Designing a nanobody against an MpsC family protein

One isoleucine stood out on the target, because both framework and loop residues of the starting nanobody gathered around it. It lay among leucines and tyrosines on a Na-translocating system MpsC family protein from Virgibacillus alimentarius.

Target sequence, possibly a single domain: MLRTSKQKNAIDKREVIRIYNQINQEIYDTGISQQKIEISENSLMIFAVHKRVEALKILRDNYPELVSYGNTALFTEFKAKLKENIEDLTGMNIMSILMDYDAATQHSCDIIYFDKNIQNK

Starting nanobody: QVQLVESGGGLAQAGGSLRLSCAASGRTSSIYSSAWFRQPPGKEREFVAAGTRSGVLTYYADSVKGRFTISRDNAKNTVYLQMNSLKPEDTAVYYCAAEVLTGITTGELKIYWGQGTQVTVSS

In silico complex, binder last:
Amino acid sequence: MLRTSKQKNAIDKREVIRIYNQINQEIYDTGISQQKIEISENSLMIFAVHKRVEALKILRDNYPELVSYGNTALFTEFKAKLKENIEDLTGMNIMSILMDYDAATQHSCDIIYFDKNIQNK
Amino acid sequence: QVQLVESGGGLAQAGGSLRLSCAASGRTSSIYSSAWFRQPPGKEREFVAAGTRSGVLTYYADSVKGRFTISRDNAKNTVYLQMNSLKPEDTAVYYCAAEVLTGITTGELKIYWGQGTQVTVSS
Repeated sequence: MLRTSKQKNAIDKREVIRIYNQINQEIYDTGISQQKIEISENSLMIFAVHKRVEALKILRDNYPELVSYGNTALFTEFKAKLKENIEDLTGMNIMSILMDYDAATQHSCDIIYFDKNIQNK
Repeated sequence: QVQLVESGGGLAQAGGSLRLSCAASGRTSSIYSSAWFRQPPGKEREFVAAGTRSGVLTYYADSVKGRFTISRDNAKNTVYLQMNSLKPEDTAVYYCAAEVLTGITTGELKIYWGQGTQVTVSS
């Protein structure tokens, strides 16, 4: 296997994009229209625009609490998969993932905190 | 477009088993989540079972819990309802409903319903 002569990069943004998009397809089965990645000290931030669908929307009229619980469970599953795959990619430990999604504008934010500084390339 | 086709209904004896299938057709269709409902004679349609594509969530009505199992084969775009320990009160028209991803470019999810399949359980 050939390596580049520069070994200062800790995190490959293109691979982070690939992982995020794969998980998004598995969980929400939808595409991403915009995406941006920022790295600062101990954090990796992923900003995306994409549609997220309600879990079990079929049940909304008569069982709205099951839909709500389902949405939370999909959110939790996404976080777990993201943690596992990013740790596998980087060999680093993730301390926390903070996630939020604004359905009205379809904007999402994922802030991934590592146990060490990742900013140096 | 997408069509959902149920199969596997028919006559069963009390204590017996049936397996219902619900297949989604269409070049770009993919079942995202699915549910089974039933309409007993002279009664309103009622929830039976539901599940998500990932398998994270599976729900059953209390009346069928422990006897019925929802499952799926994503490669075949098919959802199943395994019905064991059947009772006469399970007699109904069973409907498959699914959220199906259509239109690759738009990524739209729509809810489709099958036409129903009759299940009759005799004592």

Numbering ran sequentially along each chain, without an antibody scheme. The target's isoleucine, I58, met binder A35, F37, E99 and I111, while nearby target L56 lay mainly against CDR2. Every structure described here, and every gain, loss or tie, was estimated by computation rather than measured.

Round 1 introduced K110->Y + I111->N in CDR3, and the variant was predicted to bind much more weakly than the start. I111 had rested on target I58, whereas K110 had no lasting partner. No reliable pose emerged, so neither the new contacts nor each change's share of the loss could be established.

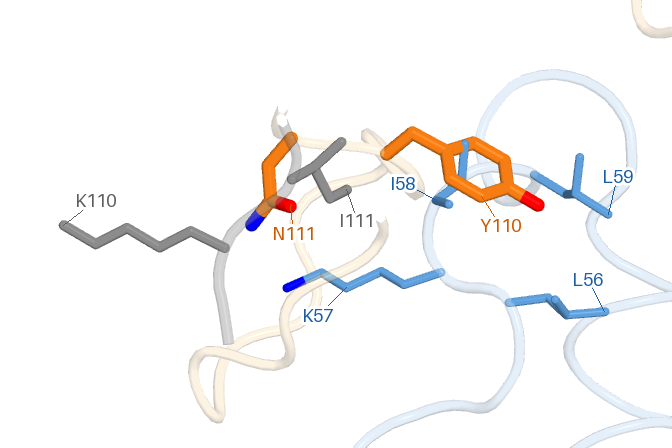
K110->Y + I111->N near target K57 and I58, with old side chains gray, new ones orange and target residues blue. Each close-up shows one of several predicted models, with close polar atoms joined by dashes; the text follows the consensus of the predictions, so the two can differ.

Round 2, R53->T + L57->S in CDR2, was expected to reduce affinity sharply. R53 had made no regular contact, but L57 had covered target A55, L56 and G70. The variant could not be placed with confidence, perhaps because a small, polar serine could not fill that nonpolar space.

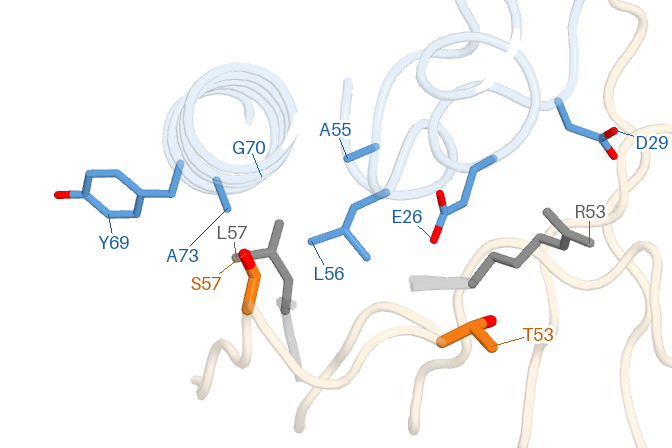
R53->T + L57->S with target D29, A55, L56 and G70.

In round 3, S30->G + L57->N + Y59->V + L101->F was predicted to diminish binding greatly, leaving the pose uncertain. S30 had lacked a steady partner, but the other changes altered the L57 patch, the contacts of Y59 with target L56, L66 and Y69, and that of L101 with target D29. A polar residue at binder position 57 was again a suspect, though it was not tested alone.

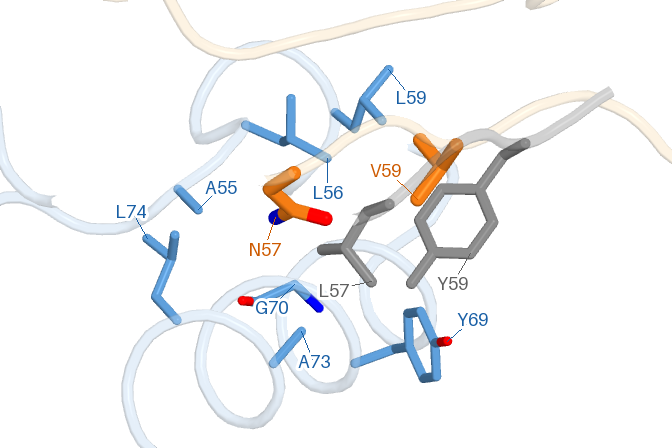
L57->N + Y59->V beside target L56, Y69 and G70.

Round 4 combined S33->L + Y59->V + E99->Q + L101->M and was expected to enhance affinity. In CDR1, L33 settled against target L56, which serine had only grazed. In CDR3, M101 reached beyond target D29 to T30 and V53, and Q99 hydrogen-bonded to the backbone of target A55, K57 and I58, where glutamate had bonded only to K57. An amide can both donate and accept hydrogen bonds, which may have suited this stretch. V59 gave up target L66 but kept L56 and Y69. All four changes entered the running best, with none individually credited.

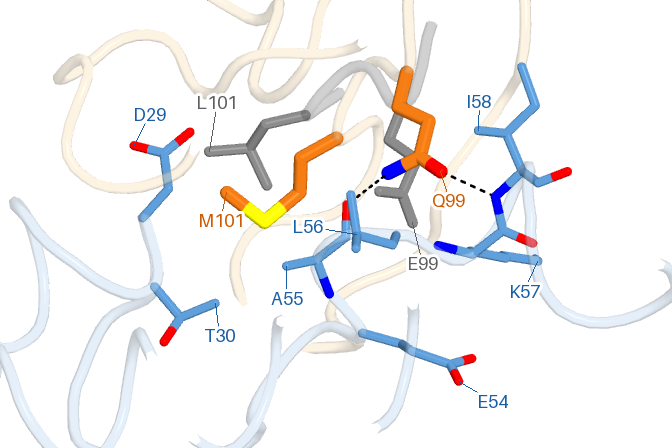
E99->Q + L101->M with target D29, T30 and E54 through I58.

With Y32->M + I104->Q, the round 5 variant was predicted to bind more weakly. In CDR1, Y32 had hydrogen-bonded to the backbone of target I27 and lain against Y28, D29, V53 and A55. Methionine, lacking the ring and hydroxyl, retained only D29 and V53. Binder Q104 merely brushed the target around T30, and the pair was dropped.

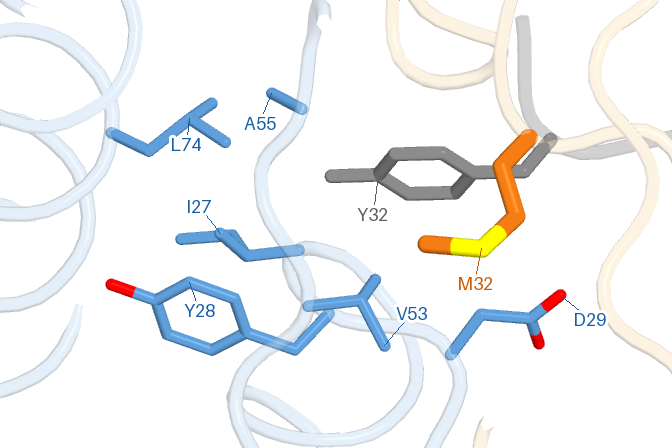
Y32->M among target I27, Y28, D29, V53 and A55.

Round 6 tried Y32->V + L109->E, which was expected to reduce affinity severely. Besides removing the same tyrosine, it put a charge where CDR3's L109 had leaned on target V53 and K57. Lost nonpolar contact was a possible cause, but there was no dependable structure to check.

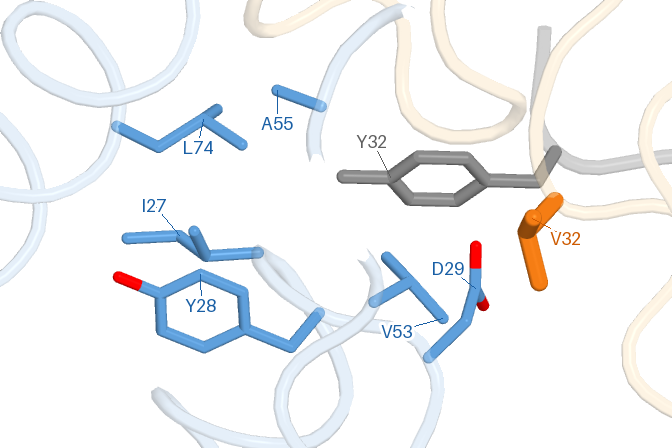
Y32->V near target I27, Y28, D29 and V53.

Round 7 brought L33->I + T105->S + T106->F + L109->Y and was predicted to diminish binding. I33 still met target L56, and S105 stayed marginal. F106 found target A103 and Q106, while the backbone hydrogen bond to target K51 passed from binder position 106 to G103. However, Y109 lost target V53, Q99 its bond to target A55, and M101 its contact with target D29. Those losses may have outweighed the gains.

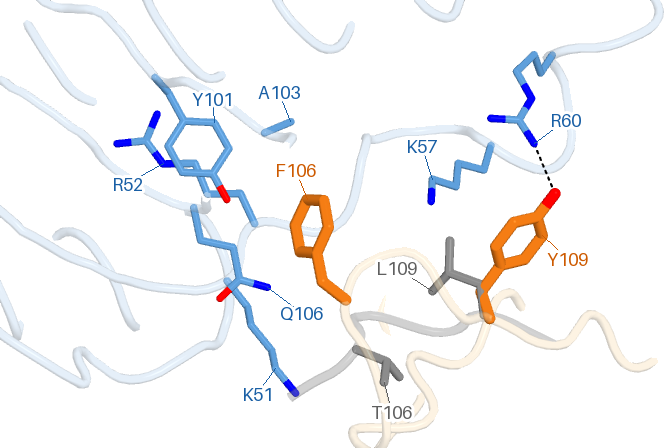
T106->F + L109->Y with target K51, K57, A103 and Q106.

In round 8, G103->S + I104->Q was predicted to boost binding over the round 4 design, and both changes were kept. Neither CDR3 position had held a steady contact, and afterwards Q104 only skimmed target Q25, D29 and T30. Elsewhere L109 gained target E54 and V59 lost target L56. These contacts did not clearly explain the improvement.

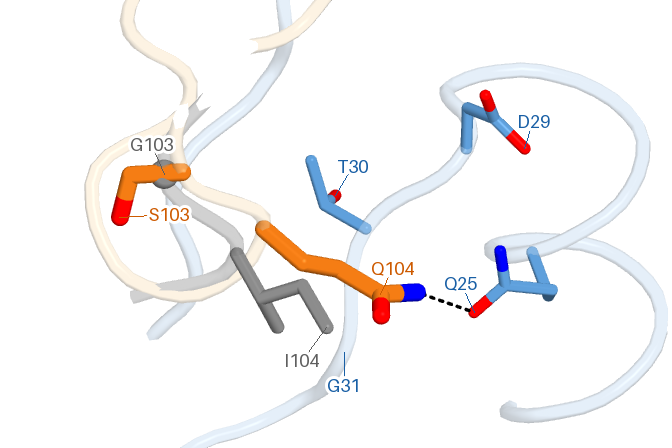
G103->S + I104->Q near target Q25, D29, T30 and G31.

Round 9, Q99->F + I111->M, gave a variant predicted to bind far more weakly. Q99 had been bonding to the target backbone at E54, A55, K57 and I58, with I111 also touching I58. No trustworthy pose remained, plausibly because a bulky phenylalanine side chain could make none of those hydrogen bonds.

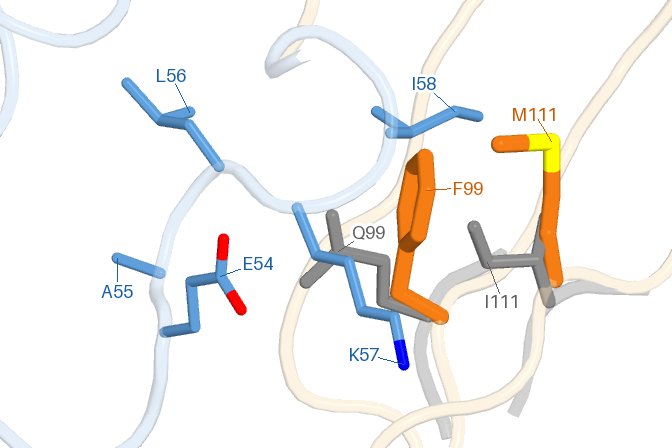
Q99->F + I111->M beside target E54 through I58.

Round 10 paired Y32->M + I111->N and was expected to enhance affinity, becoming the running best. M32 kept only target D29 of the tyrosine's partners, and N111 stayed against target I58. V59 regained target L56, while Q99 lost its hold on target K57 and its packing against I58. The contacts offered little explanation. Each change had already appeared in a losing combination, suggesting that its effect depended on the surrounding sequence.

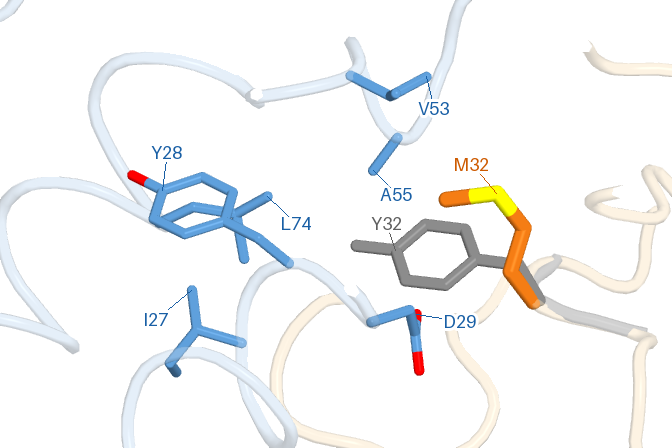
Y32->M with target Y28, D29, V53 and A55.

Round 11 made A50->W + Q99->D, which was predicted to diminish binding heavily and yielded no settled pose. CDR2's A50 had sat at the edge of target L56, and Q99 had bonded to the backbone of target A55 and I58. Tryptophan may have crowded the interface, or the shorter, charged aspartate may have failed to replace the amide.

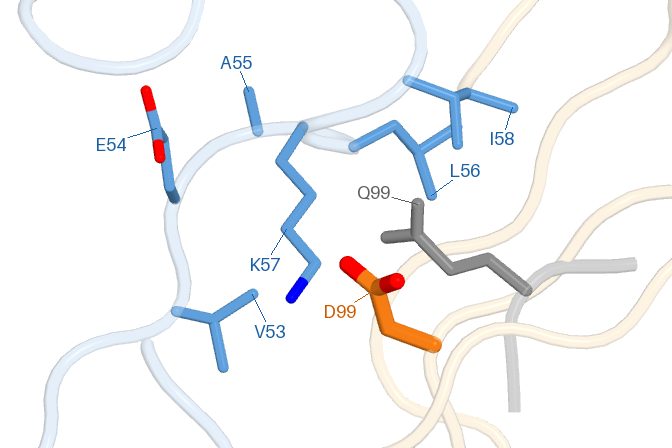
Q99->D alongside target V53 through I58.

In round 12, A97->V + T106->R in CDR3 was expected to leave affinity about the same. Valine made fuller contact with target I58 than alanine had, while arginine, like threonine, hardly reached target K51. Meanwhile W113 lost target I58 and M101 lost target T30, perhaps cancelling the gain. The running best stayed as it was.

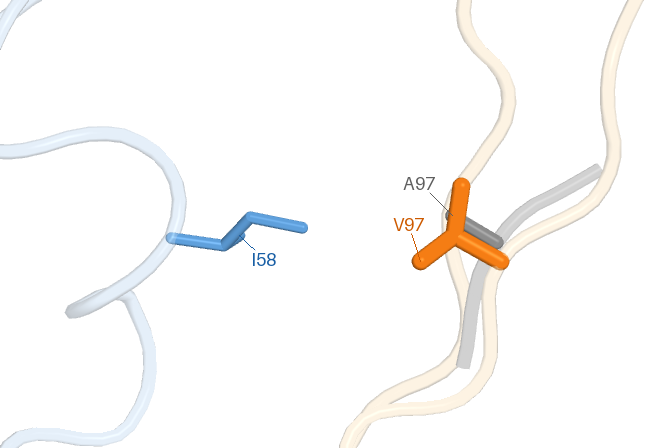
A97->V next to target I58.

After L33->P + S54->V in round 13, the nanobody was predicted to bind much more weakly. L33 had pressed on target L56, while CDR2's S54 had scarcely touched target E26. Proline removes a backbone hydrogen-bond donor and restricts the chain, so it may have distorted CDR1, although the pose was too uncertain to tell.

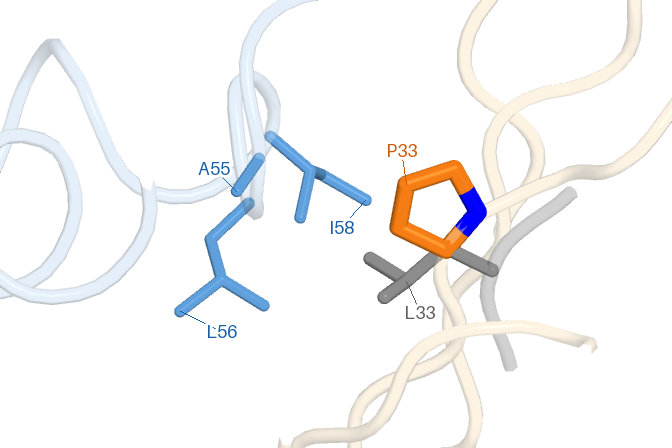
L33->P near target A55, L56 and I58.

Round 14 tested L33->V + V59->Y + M101->Q + N111->L, a set expected to reduce affinity greatly. Every replaced residue had been at the interface: L33 on target L56, V59 on L56 and Y69, M101 on T30 and V53, and N111 on I58. With no credible new pose, the cause remained unresolved.

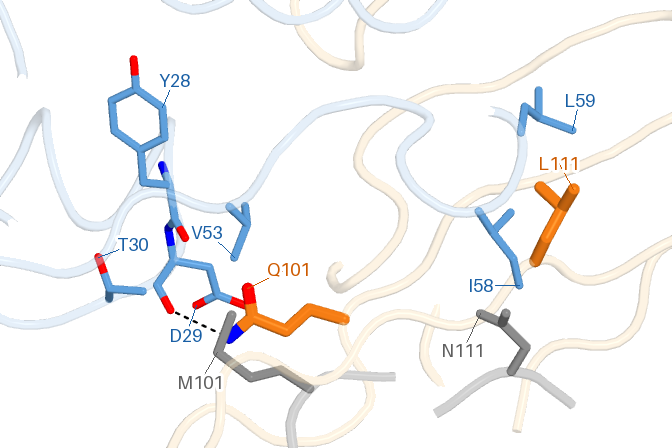
M101->Q + N111->L with target T30, V53 and I58.

Round 15, T58->I + N111->Y, was predicted to boost binding, and both changes were carried forward. The binder's own position 58, in CDR2, made no steady contact before or after. Y111 lay against target I58 as asparagine had, and Q99 recovered its bonds to the backbone of target E54 and K57. The broader ring may have steadied this region, though its effect was not isolated.

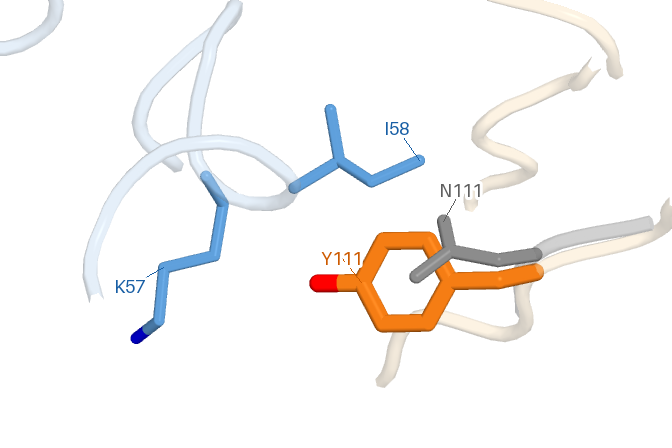
N111->Y beside target K57 and I58.

Round 16 applied L57->G + Q104->S + G107->H + Y111->F and was predicted to diminish binding sharply. L57 had covered target L56, G70 and L74, and Q104 had by now engaged target T30 and the G31 backbone. G107 had been peripheral, and Y111 had rested on target I58. No convincing pose was found. Removing the leucine side chain was a plausible contributor, as in rounds 2 and 3.

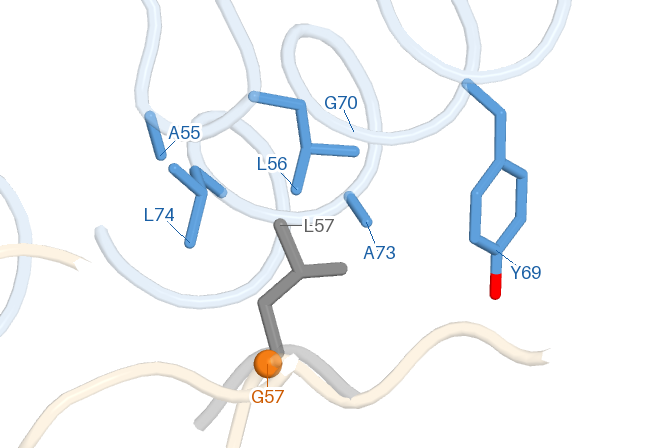
L57->G among target L56, G70 and L74.

The best design overall was that of round 15, predicted to bind far more tightly than the start and modelled with a confident interface. It carried Y32->M + S33->L + T58->I + Y59->V + E99->Q + L101->M + G103->S + I104->Q + I111->Y.

Final nanobody: QVQLVESGGGLAQAGGSLRLSCAASGRTSSIMLSAWFRQPPGKEREFVAAGTRSGVLIVYADSVKGRFTISRDNAKNTVYLQMNSLKPEDTAVYYCAAQVMTSQTTGELKYYWGQGTQVTVSS

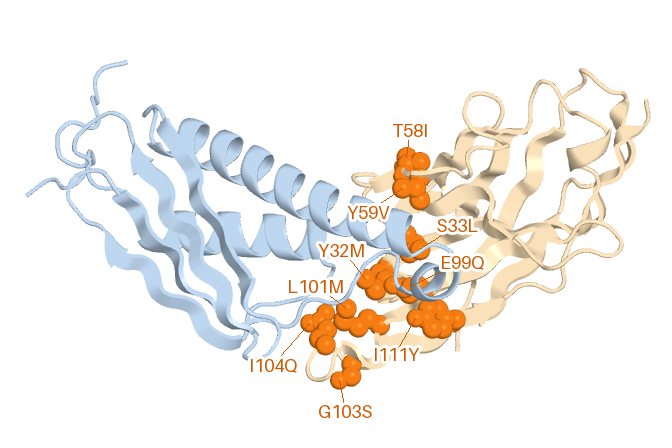
The final complex, with the target pale blue, the binder pale orange and side chains that differ from the start as orange spheres.

Taken together, the predictions favored nonpolar cover for target L56 and I58, with a polar partner for the adjoining backbone. Binder L33, L57 and V59 supplied aliphatic side chains around target L56. Aromatic F37, Y111 and W113 surrounded target I58, and F47 extended the cover to target L59, Y63 and L66. A neutral glutamine at binder position 99 suited the target backbone from E54 to I58. At the rim, binder M32, M101 and Q104 lay along target D29, T30 and V53, and R53 formed a salt bridge with target D29.

The predictions disfavored combinations that made binder position 57 small or polar, replaced Q99 with phenylalanine or aspartate, or exchanged the leucines at 33 and 109, while positions 32 and 111 appeared to depend on context. Because changes always came in groups, these preferences remained inferences, best supported for keeping L33, L57 and Q99.